Biochemist: What is the target, and where is its site?

Structural biologist: It is a GIY-YIG nuclease family protein from Eggerthellaceae, possibly a single domain. The site is largely helical, mixing lysines and arginines with aromatic side chains. Every structure, gain, loss and neutral effect here is a computational estimate, not a measurement.

Biochemist: The target reads: MLPPDEPPAFFVYVLACADGTLYTGYTNDVEQRVRTHNAGKGAKYTRGRTPVEVVAQARFATKHEAMSAEFRFKRLSRAAKDDLLARARTAGFAEALAALQTGPRDAEPADAGADPGEGASR

The starting 80-residue minibinder reads: HINLAAYGTIEGMKEAADGAEAYYRALYAGMSSRRAIGEINRELDRLEREELGDEDDEIYDIYMEVYEALLIIEYDIKNQ

Co-folded model of the target and the binder:
């Protein structure tokens, strides 16, 4: 029996790459997209950093919602990404991403928290 | 800025995306860091409003190459 017609699912996913870096993307099919990355046919970033492993994913009802969450997560510092992923372990990644979209946006960490000497590593 | 939607072929779009990092670094080189970061964020916002293809489409990957180039440039400016 086939399920009723429904719109395609949209996922935001986060990969841990072989070099320890993170990659964020969106897809309709996380398993297929991960196989594409690991076959060396995915994003330019991941081709030199395989194998990759999914460390979080969240489903959205629309492409717009998924891509908005993807872009907001991509623009976080690595420290902020790690913090959000840690919260996702208890609340779920979709809920953690939703808090990012609805939380205060006027707290700009780059301007307020930047330490001009030694703060950032690559 | 690079307007990928204005190119007539996938090859032209790929070529523009391949050159995006060098193009934007040259574009922002004469700006203060604060102004360059503001321009980068405006450009990221513009790219986010584009109608991209499916997530496995060549067009999506081409757009993300430009998007990621801007993120790299922003990171470098913030960490100088």
């Amino acid at each position: 029996m086939l399920p009723p017609d429904e719109p395609p699912a949209f996922f935001v996913y986060v990969l841990a790459c072989a070099d320890g870096t993170l990659y964020t993307g969106y897809t309709n099919d996380v398993e297929q997209r991960v196989r594409t990355h690991n076959a060396g046919k995915g994003a330019k970033y991941t081709r030199g950093r395989t194998p990759v492993e999914v460390v979080a994913q969240a489903r959205f009802a629309t492409k717009h919602e998924a891509m908005s969450a993807e872009f907001r997560f991509k623009r976080l510092s690595r420290a902020a990404k790690d913090d959000l992923l840690a919260r996702a372990r208890t609340a779920g990644f979709a809920e953690a991403l939703a808090a990012l979209q609805t939380g205060p946006r006027d707290a700009e960490p780059a301007d307020a928290g930047a330490d001009p000497g030694e703060g950032a590593s690559r | 800025h690079i307007n990928l939607a204005a190119y007539g072929t996938i090859e032209g779009m790929k070529e523009a995306a391949d050159g995006a990092e060098a193009y934007y670094r040259a574009l922002y080189a004469g700006m203060s860091s604060r102004r360059a970061i503001g321009e980068i964020n405006r450009e990221l916002d513009r790219l986010e409003r584009e109608e991209l293809g499916d997530e496995d489409d060549e067009i999506y990957d081409i757009y993300m190459e430009v998007y990621e180039a801007l993120l790299i440039i922003e990171y470098d400016i913030k960490n100088q």

Binder E48, in helix 2, lies against target F71 and pairs with R75. Is binding preserved, improved or reduced following E48->K?

Structural biologist: Reduced, in the prediction, so the start remains the working design. No reliable pose emerges; lysine probably repels R75.

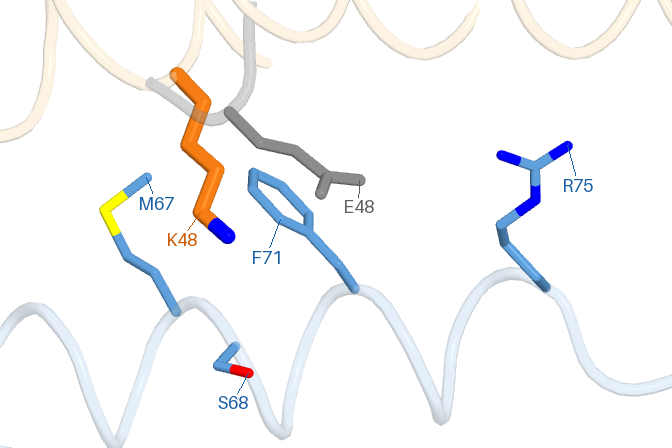
E48->K near target M67, S68, F71 and R75, with the old side chain gray, the new orange and target residues blue. Throughout, dashed lines are the polar contacts of just the one model drawn; the text goes by what most predictions agree on, which may be fewer bonds.

Biochemist: Y75, in helix 3, rests on target R122. Is Y75->D a downgrade?

Structural biologist: No, a predicted upgrade, and it is kept. The binder shifts, D75 meets target A120, and binder D45 gains a salt bridge to R105. Extra negative charge may suit this basic surface.

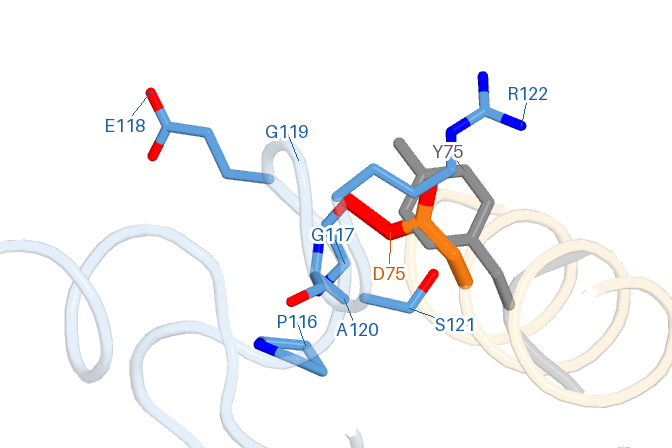
Y75->D beside target P116 through R122.

Biochemist: D18, in helix 1, pairs with target K44. Would D18->I be preferred over the working design?

Structural biologist: No, the working design is predicted to bind far better. The pose moves and isoleucine finds no lasting partner, suggesting the charge pair matters.

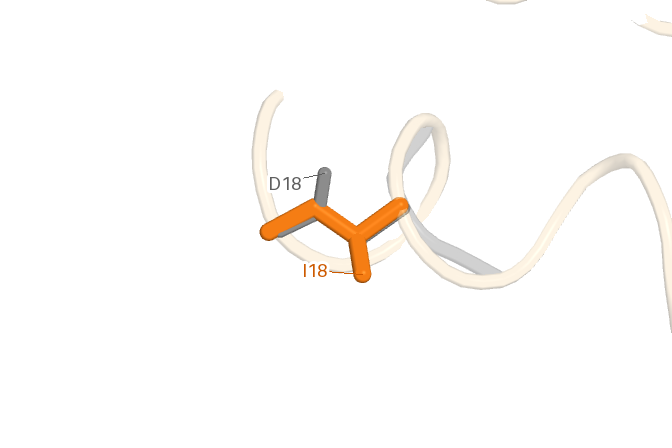
D18->I, with the old binder laid onto the new pose and no target residue close enough to draw.

Biochemist: Y60, in helix 3, lies against target Y26 and hydrogen-bonds to its backbone and to E70. Should I worry about Y60->F?

Structural biologist: Yes, binding is predicted to worsen sharply, with no dependable pose. Phenylalanine lacks only the hydroxyl, so those hydrogen bonds look important.

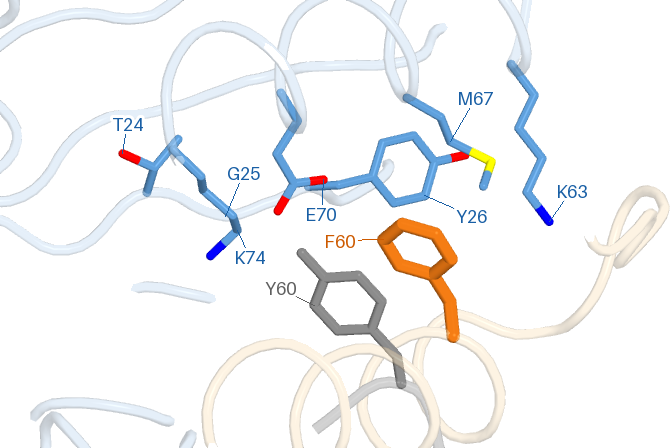
Y60->F with target residues including Y26, M67 and E70.

Biochemist: D45, in helix 2, bridges to target R75 and R105. Does D45->K strengthen, weaken or preserve binding?

Structural biologist: Weakens, by this estimate. The binder moves, lysine only grazes R75, and binder E48 loses R105. Charge repulsion is the likely cause.

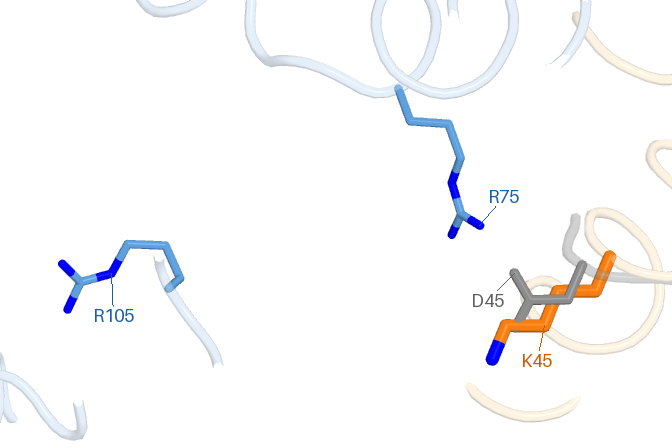
D45->K with target R75 and R105.

Biochemist: E48 now touches target F71, R75 and R105. Is binding worse or better with E48->N?

Structural biologist: Far worse, as modelled, and the placement is uncertain. Shorter, neutral asparagine presumably cannot replace the salt bridges.

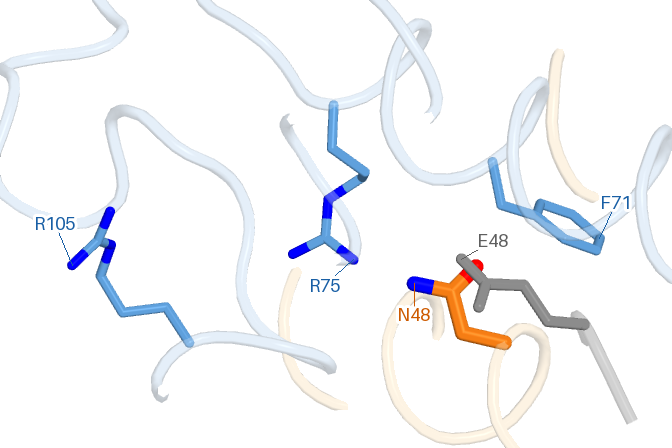
E48->N with target F71, R75 and R105.

Biochemist: E68, in helix 3, forms a salt bridge with target K74. Is binding preserved, improved or reduced following E68->H?

Structural biologist: Greatly reduced, by prediction, with no trustworthy pose. A mostly neutral ring is probably a poor partner for lysine.

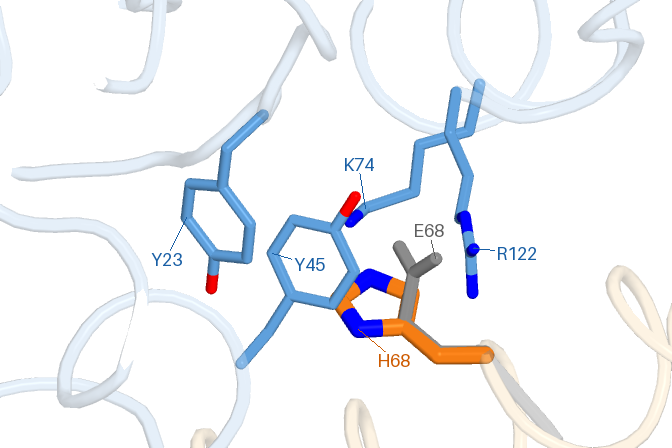
E68->H laid onto the earlier pose, with target Y23, Y45, K74 and R122.

Biochemist: At that same contact with target K74, is E68->D a downgrade?

Structural biologist: No, a large predicted upgrade, which joins the working design. Aspartate keeps the K74 bridge. Binder D18 and E65 gain backbone-mediated hydrogen bonds with target K44, although the E65 salt bridge and those to target R105 disappear. The shorter acid may seat the helix better.

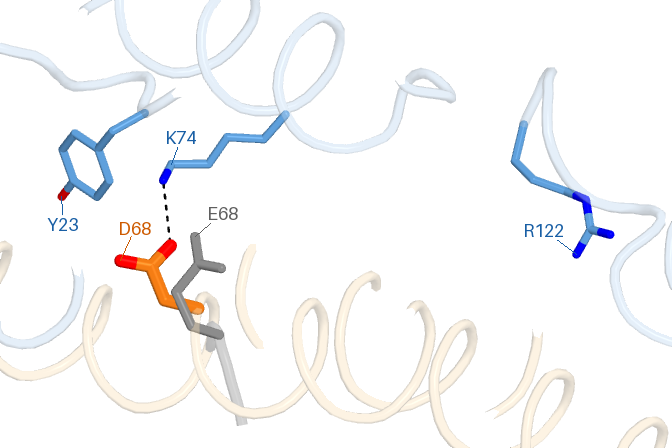
E68->D with target Y23, K74 and R122.

Biochemist: I72, in helix 3, leans on target Y45. Would I72->M be preferred?

Structural biologist: No; predicted binding is about equal, so isoleucine stays. Methionine keeps Y45 and reaches target R122, but binder D18 loses K44, perhaps cancelling any gain.

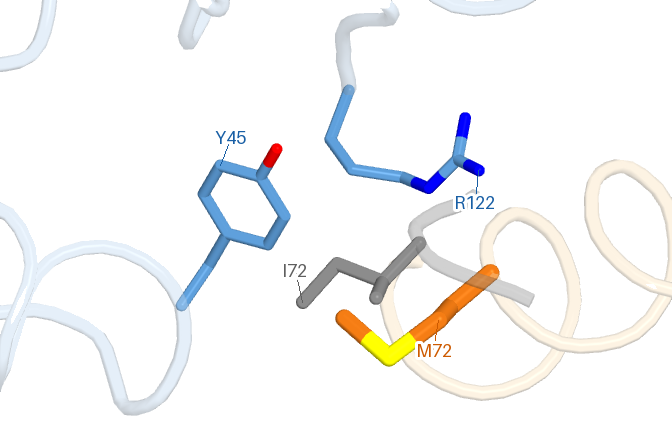
I72->M with target Y45 and R122.

Biochemist: M64, in helix 3, nestles against target F71 and K74. Should M64->E worry me?

Structural biologist: Yes, binding is predicted to worsen. Glutamate pairs with K74 but sits near target E70, and binder Y60 loses its packing there. Repulsion probably outweighs the packing gained elsewhere.

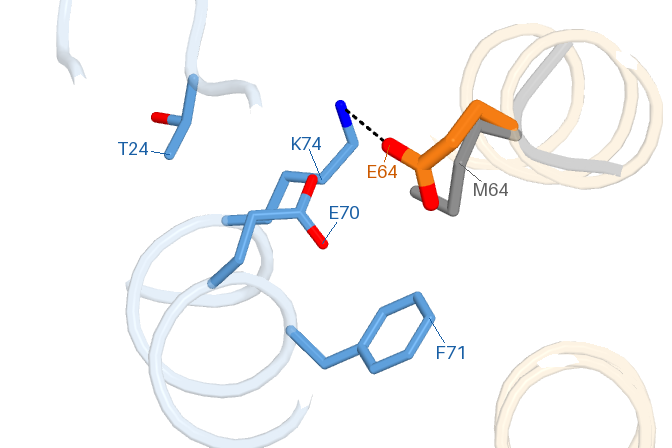
M64->E with target T24, E70, F71 and K74.

Biochemist: E48 still meets target F71 and R75. What is your best estimate for E48->Q?

Structural biologist: Much weaker predicted binding. Glutamine keeps F71 but loses the R75 bridge, and the pose changes. Since its size is similar, charge looks decisive.

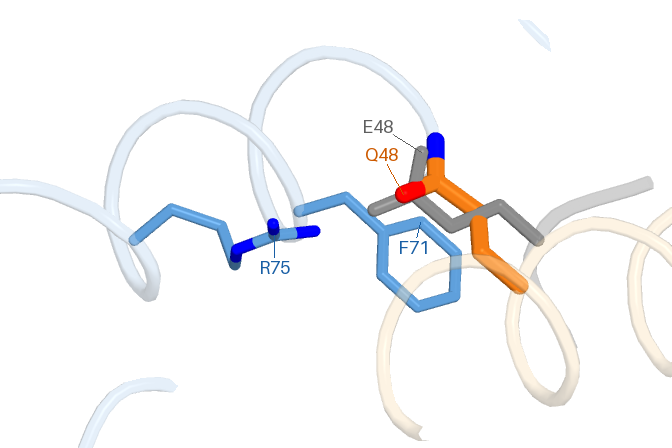
E48->Q with target F71 and R75.

Biochemist: E65, in helix 3, touches target K44 and hydrogen-bonds to its backbone. Is binding worse or better with E65->D?

Structural biologist: Neither, as computed, so glutamate stays. Aspartate retains that bond, which may suffice. Binder D75 gains contacts with the target's tail, while D18 loses its salt bridge.

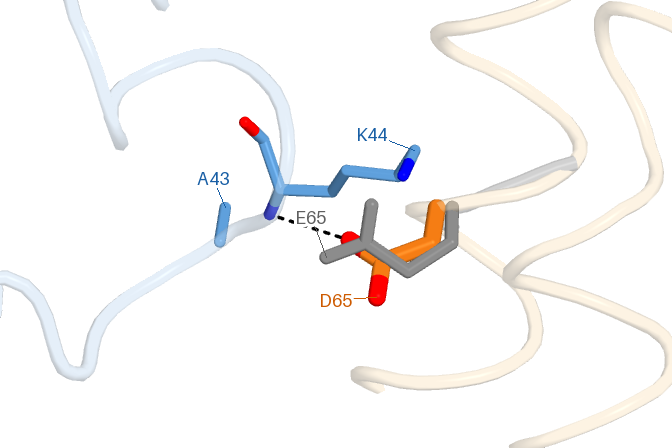
E65->D with target A43 and K44.

Biochemist: Y67, in helix 3, lies across target F71, K74 and R75. How does binding fare following Y67->L?

Structural biologist: It falls steeply in the prediction, leaving no convincing pose. Leucine probably cannot cover the surface that the broad ring does.

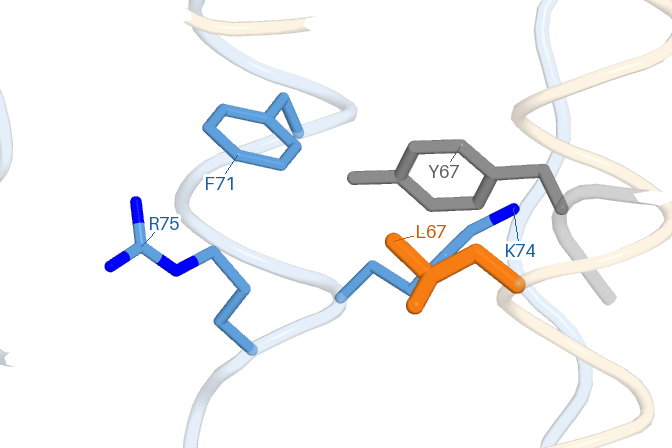
Y67->L with target F71, K74 and R75.

Biochemist: D57, early in helix 3, pairs with target K63. Should this step, D57->L, count as a downgrade?

Structural biologist: Yes, a large predicted one. The binder has no reliable placement, plausibly because leucine removes a charged anchor.

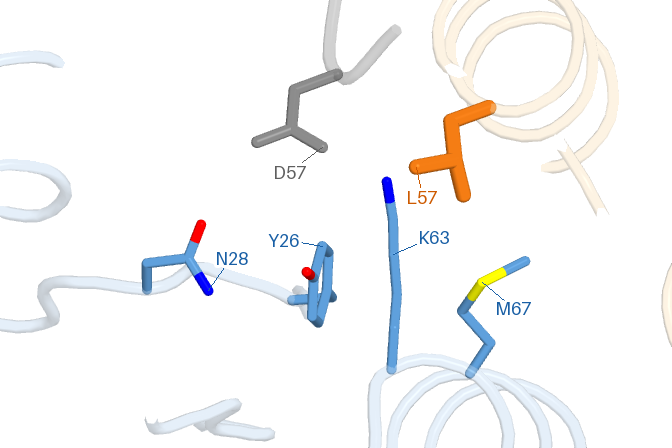
D57->L laid onto the earlier pose, with target Y26, N28, K63 and M67.

Biochemist: Back to M64, against target F71 and K74. Would M64->S be preferred?

Structural biologist: No, the working design is expected to bind far better. Serine only brushes target Y23 and K74, the binder shifts, and its D57 loses K63. So small a residue likely leaves a gap.

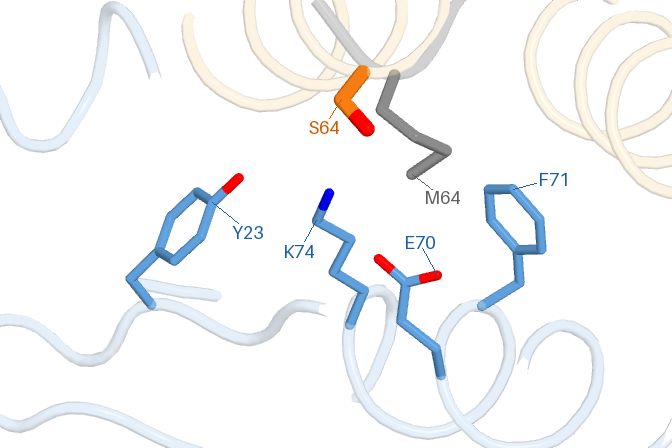
M64->S with target Y23, E70, F71 and K74.

Biochemist: Given E48's contacts with target F71 and R75, should I worry about E48->I?

Structural biologist: Yes, predicted binding is far worse, and the pose is unresolved. Isoleucine might suit F71, but it cannot pair with arginine.

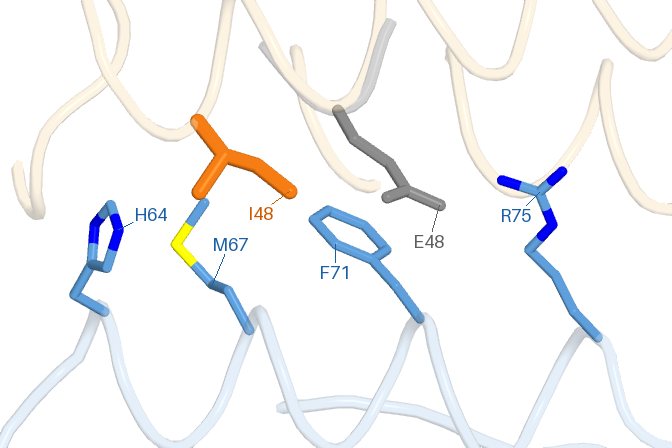
E48->I laid onto the earlier pose, with target H64, M67, F71 and R75.

Biochemist: E51, in helix 2, has no consistent target contact. Does E51->M strengthen, weaken or preserve binding?

Structural biologist: Strengthens, by this estimate, and the swap is kept. Methionine settles against target F71, while binder L52 reaches H64 and binder D68 meets Y23. It probably extends the hydrophobic patch.

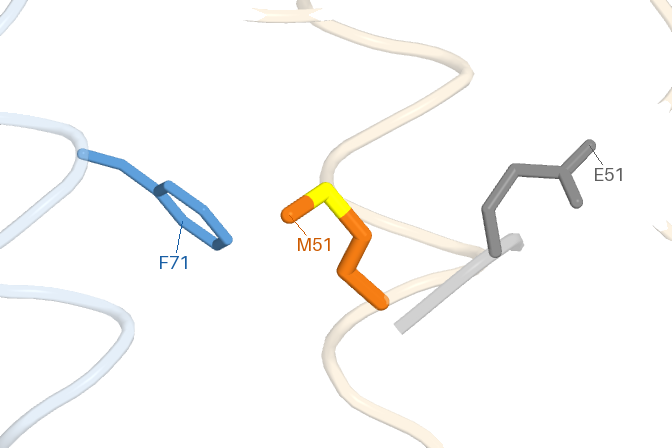
E51->M with target F71.

Biochemist: N79, late in helix 3, skims target G117 and A120. Is binding worse or better with N79->R?

Structural biologist: Neither, as modelled, so asparagine stays. Arginine finds no stable partner, and binder D18 and D75 lose some contacts. The position seems peripheral.

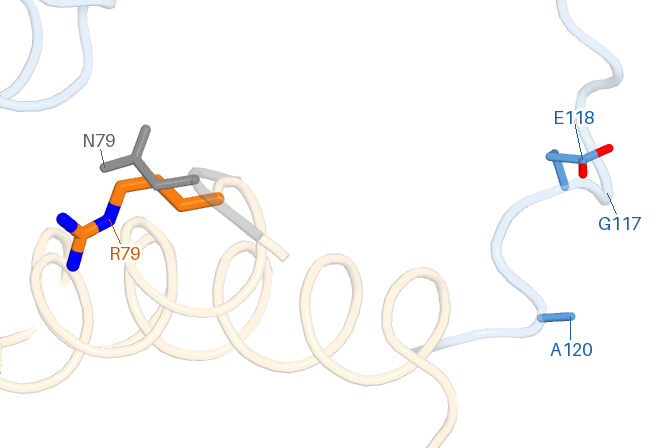
N79->R with target G117, E118 and A120.

Biochemist: D68 pairs with target K74 and both touches and hydrogen-bonds to Y23. Is binding preserved, improved or reduced following D68->Q?

Structural biologist: Greatly reduced, by prediction, without a credible pose. Glutamine is longer and neutral, so it probably sacrifices both fit and charge.

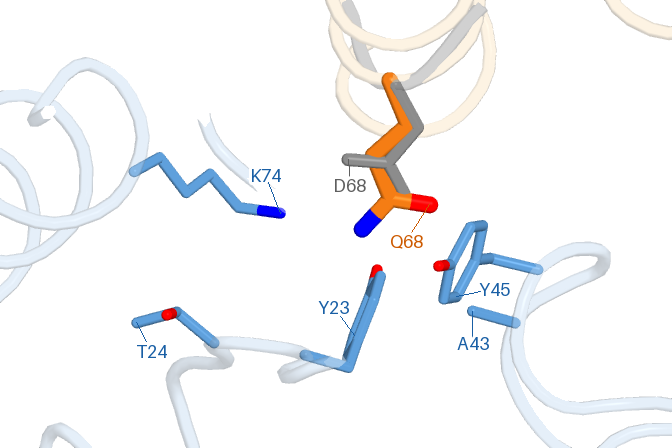
D68->Q laid onto the earlier pose, with target residues including Y23, Y45 and K74.

Biochemist: Which design comes out best overall?

Structural biologist: The one carrying Y75->D, E68->D and E51->M. Its interface is confidently modelled, and its predicted binding is far better than the start's. It reads: HINLAAYGTIEGMKEAADGAEAYYRALYAGMSSRRAIGEINRELDRLEREMLGDEDDEIYDIYMEVYDALLIIEDDIKNQ

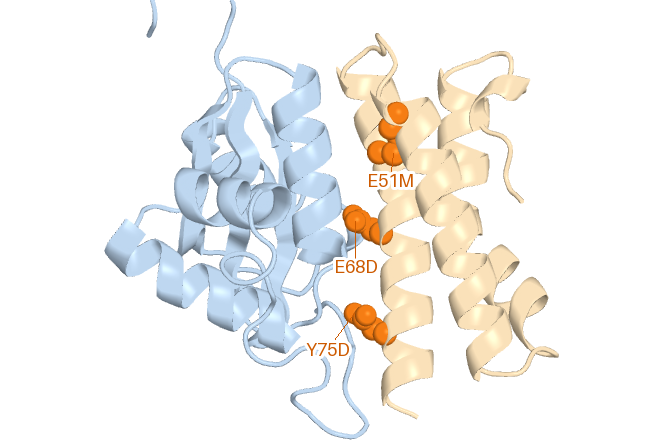
The final complex, with the target pale blue, the binder pale orange and side chains that differ from the start as orange spheres.

Biochemist: So what does this target want from a binder?

Structural biologist: The predictions favor a hydrophobic center ringed by acids. Binder M51, M64 and Y67 supply sizeable side chains around target F71, and Y60 needs its hydroxyl, which bonds to target E70. Around them, binder D18 pairs with target K44, D45 and E48 with R75, D57 with K63, and D75 with R122. Binder position 68 favors the short acid, aspartate, facing target K74 and Y23.

They argue against removing or reversing the charge at binder positions 18, 45, 48, 57 and 68, shrinking the central side chains, or putting an acid at 64, beside target E70. Binder positions 65, 72 and 79 look more forgiving, at least for the swaps tried.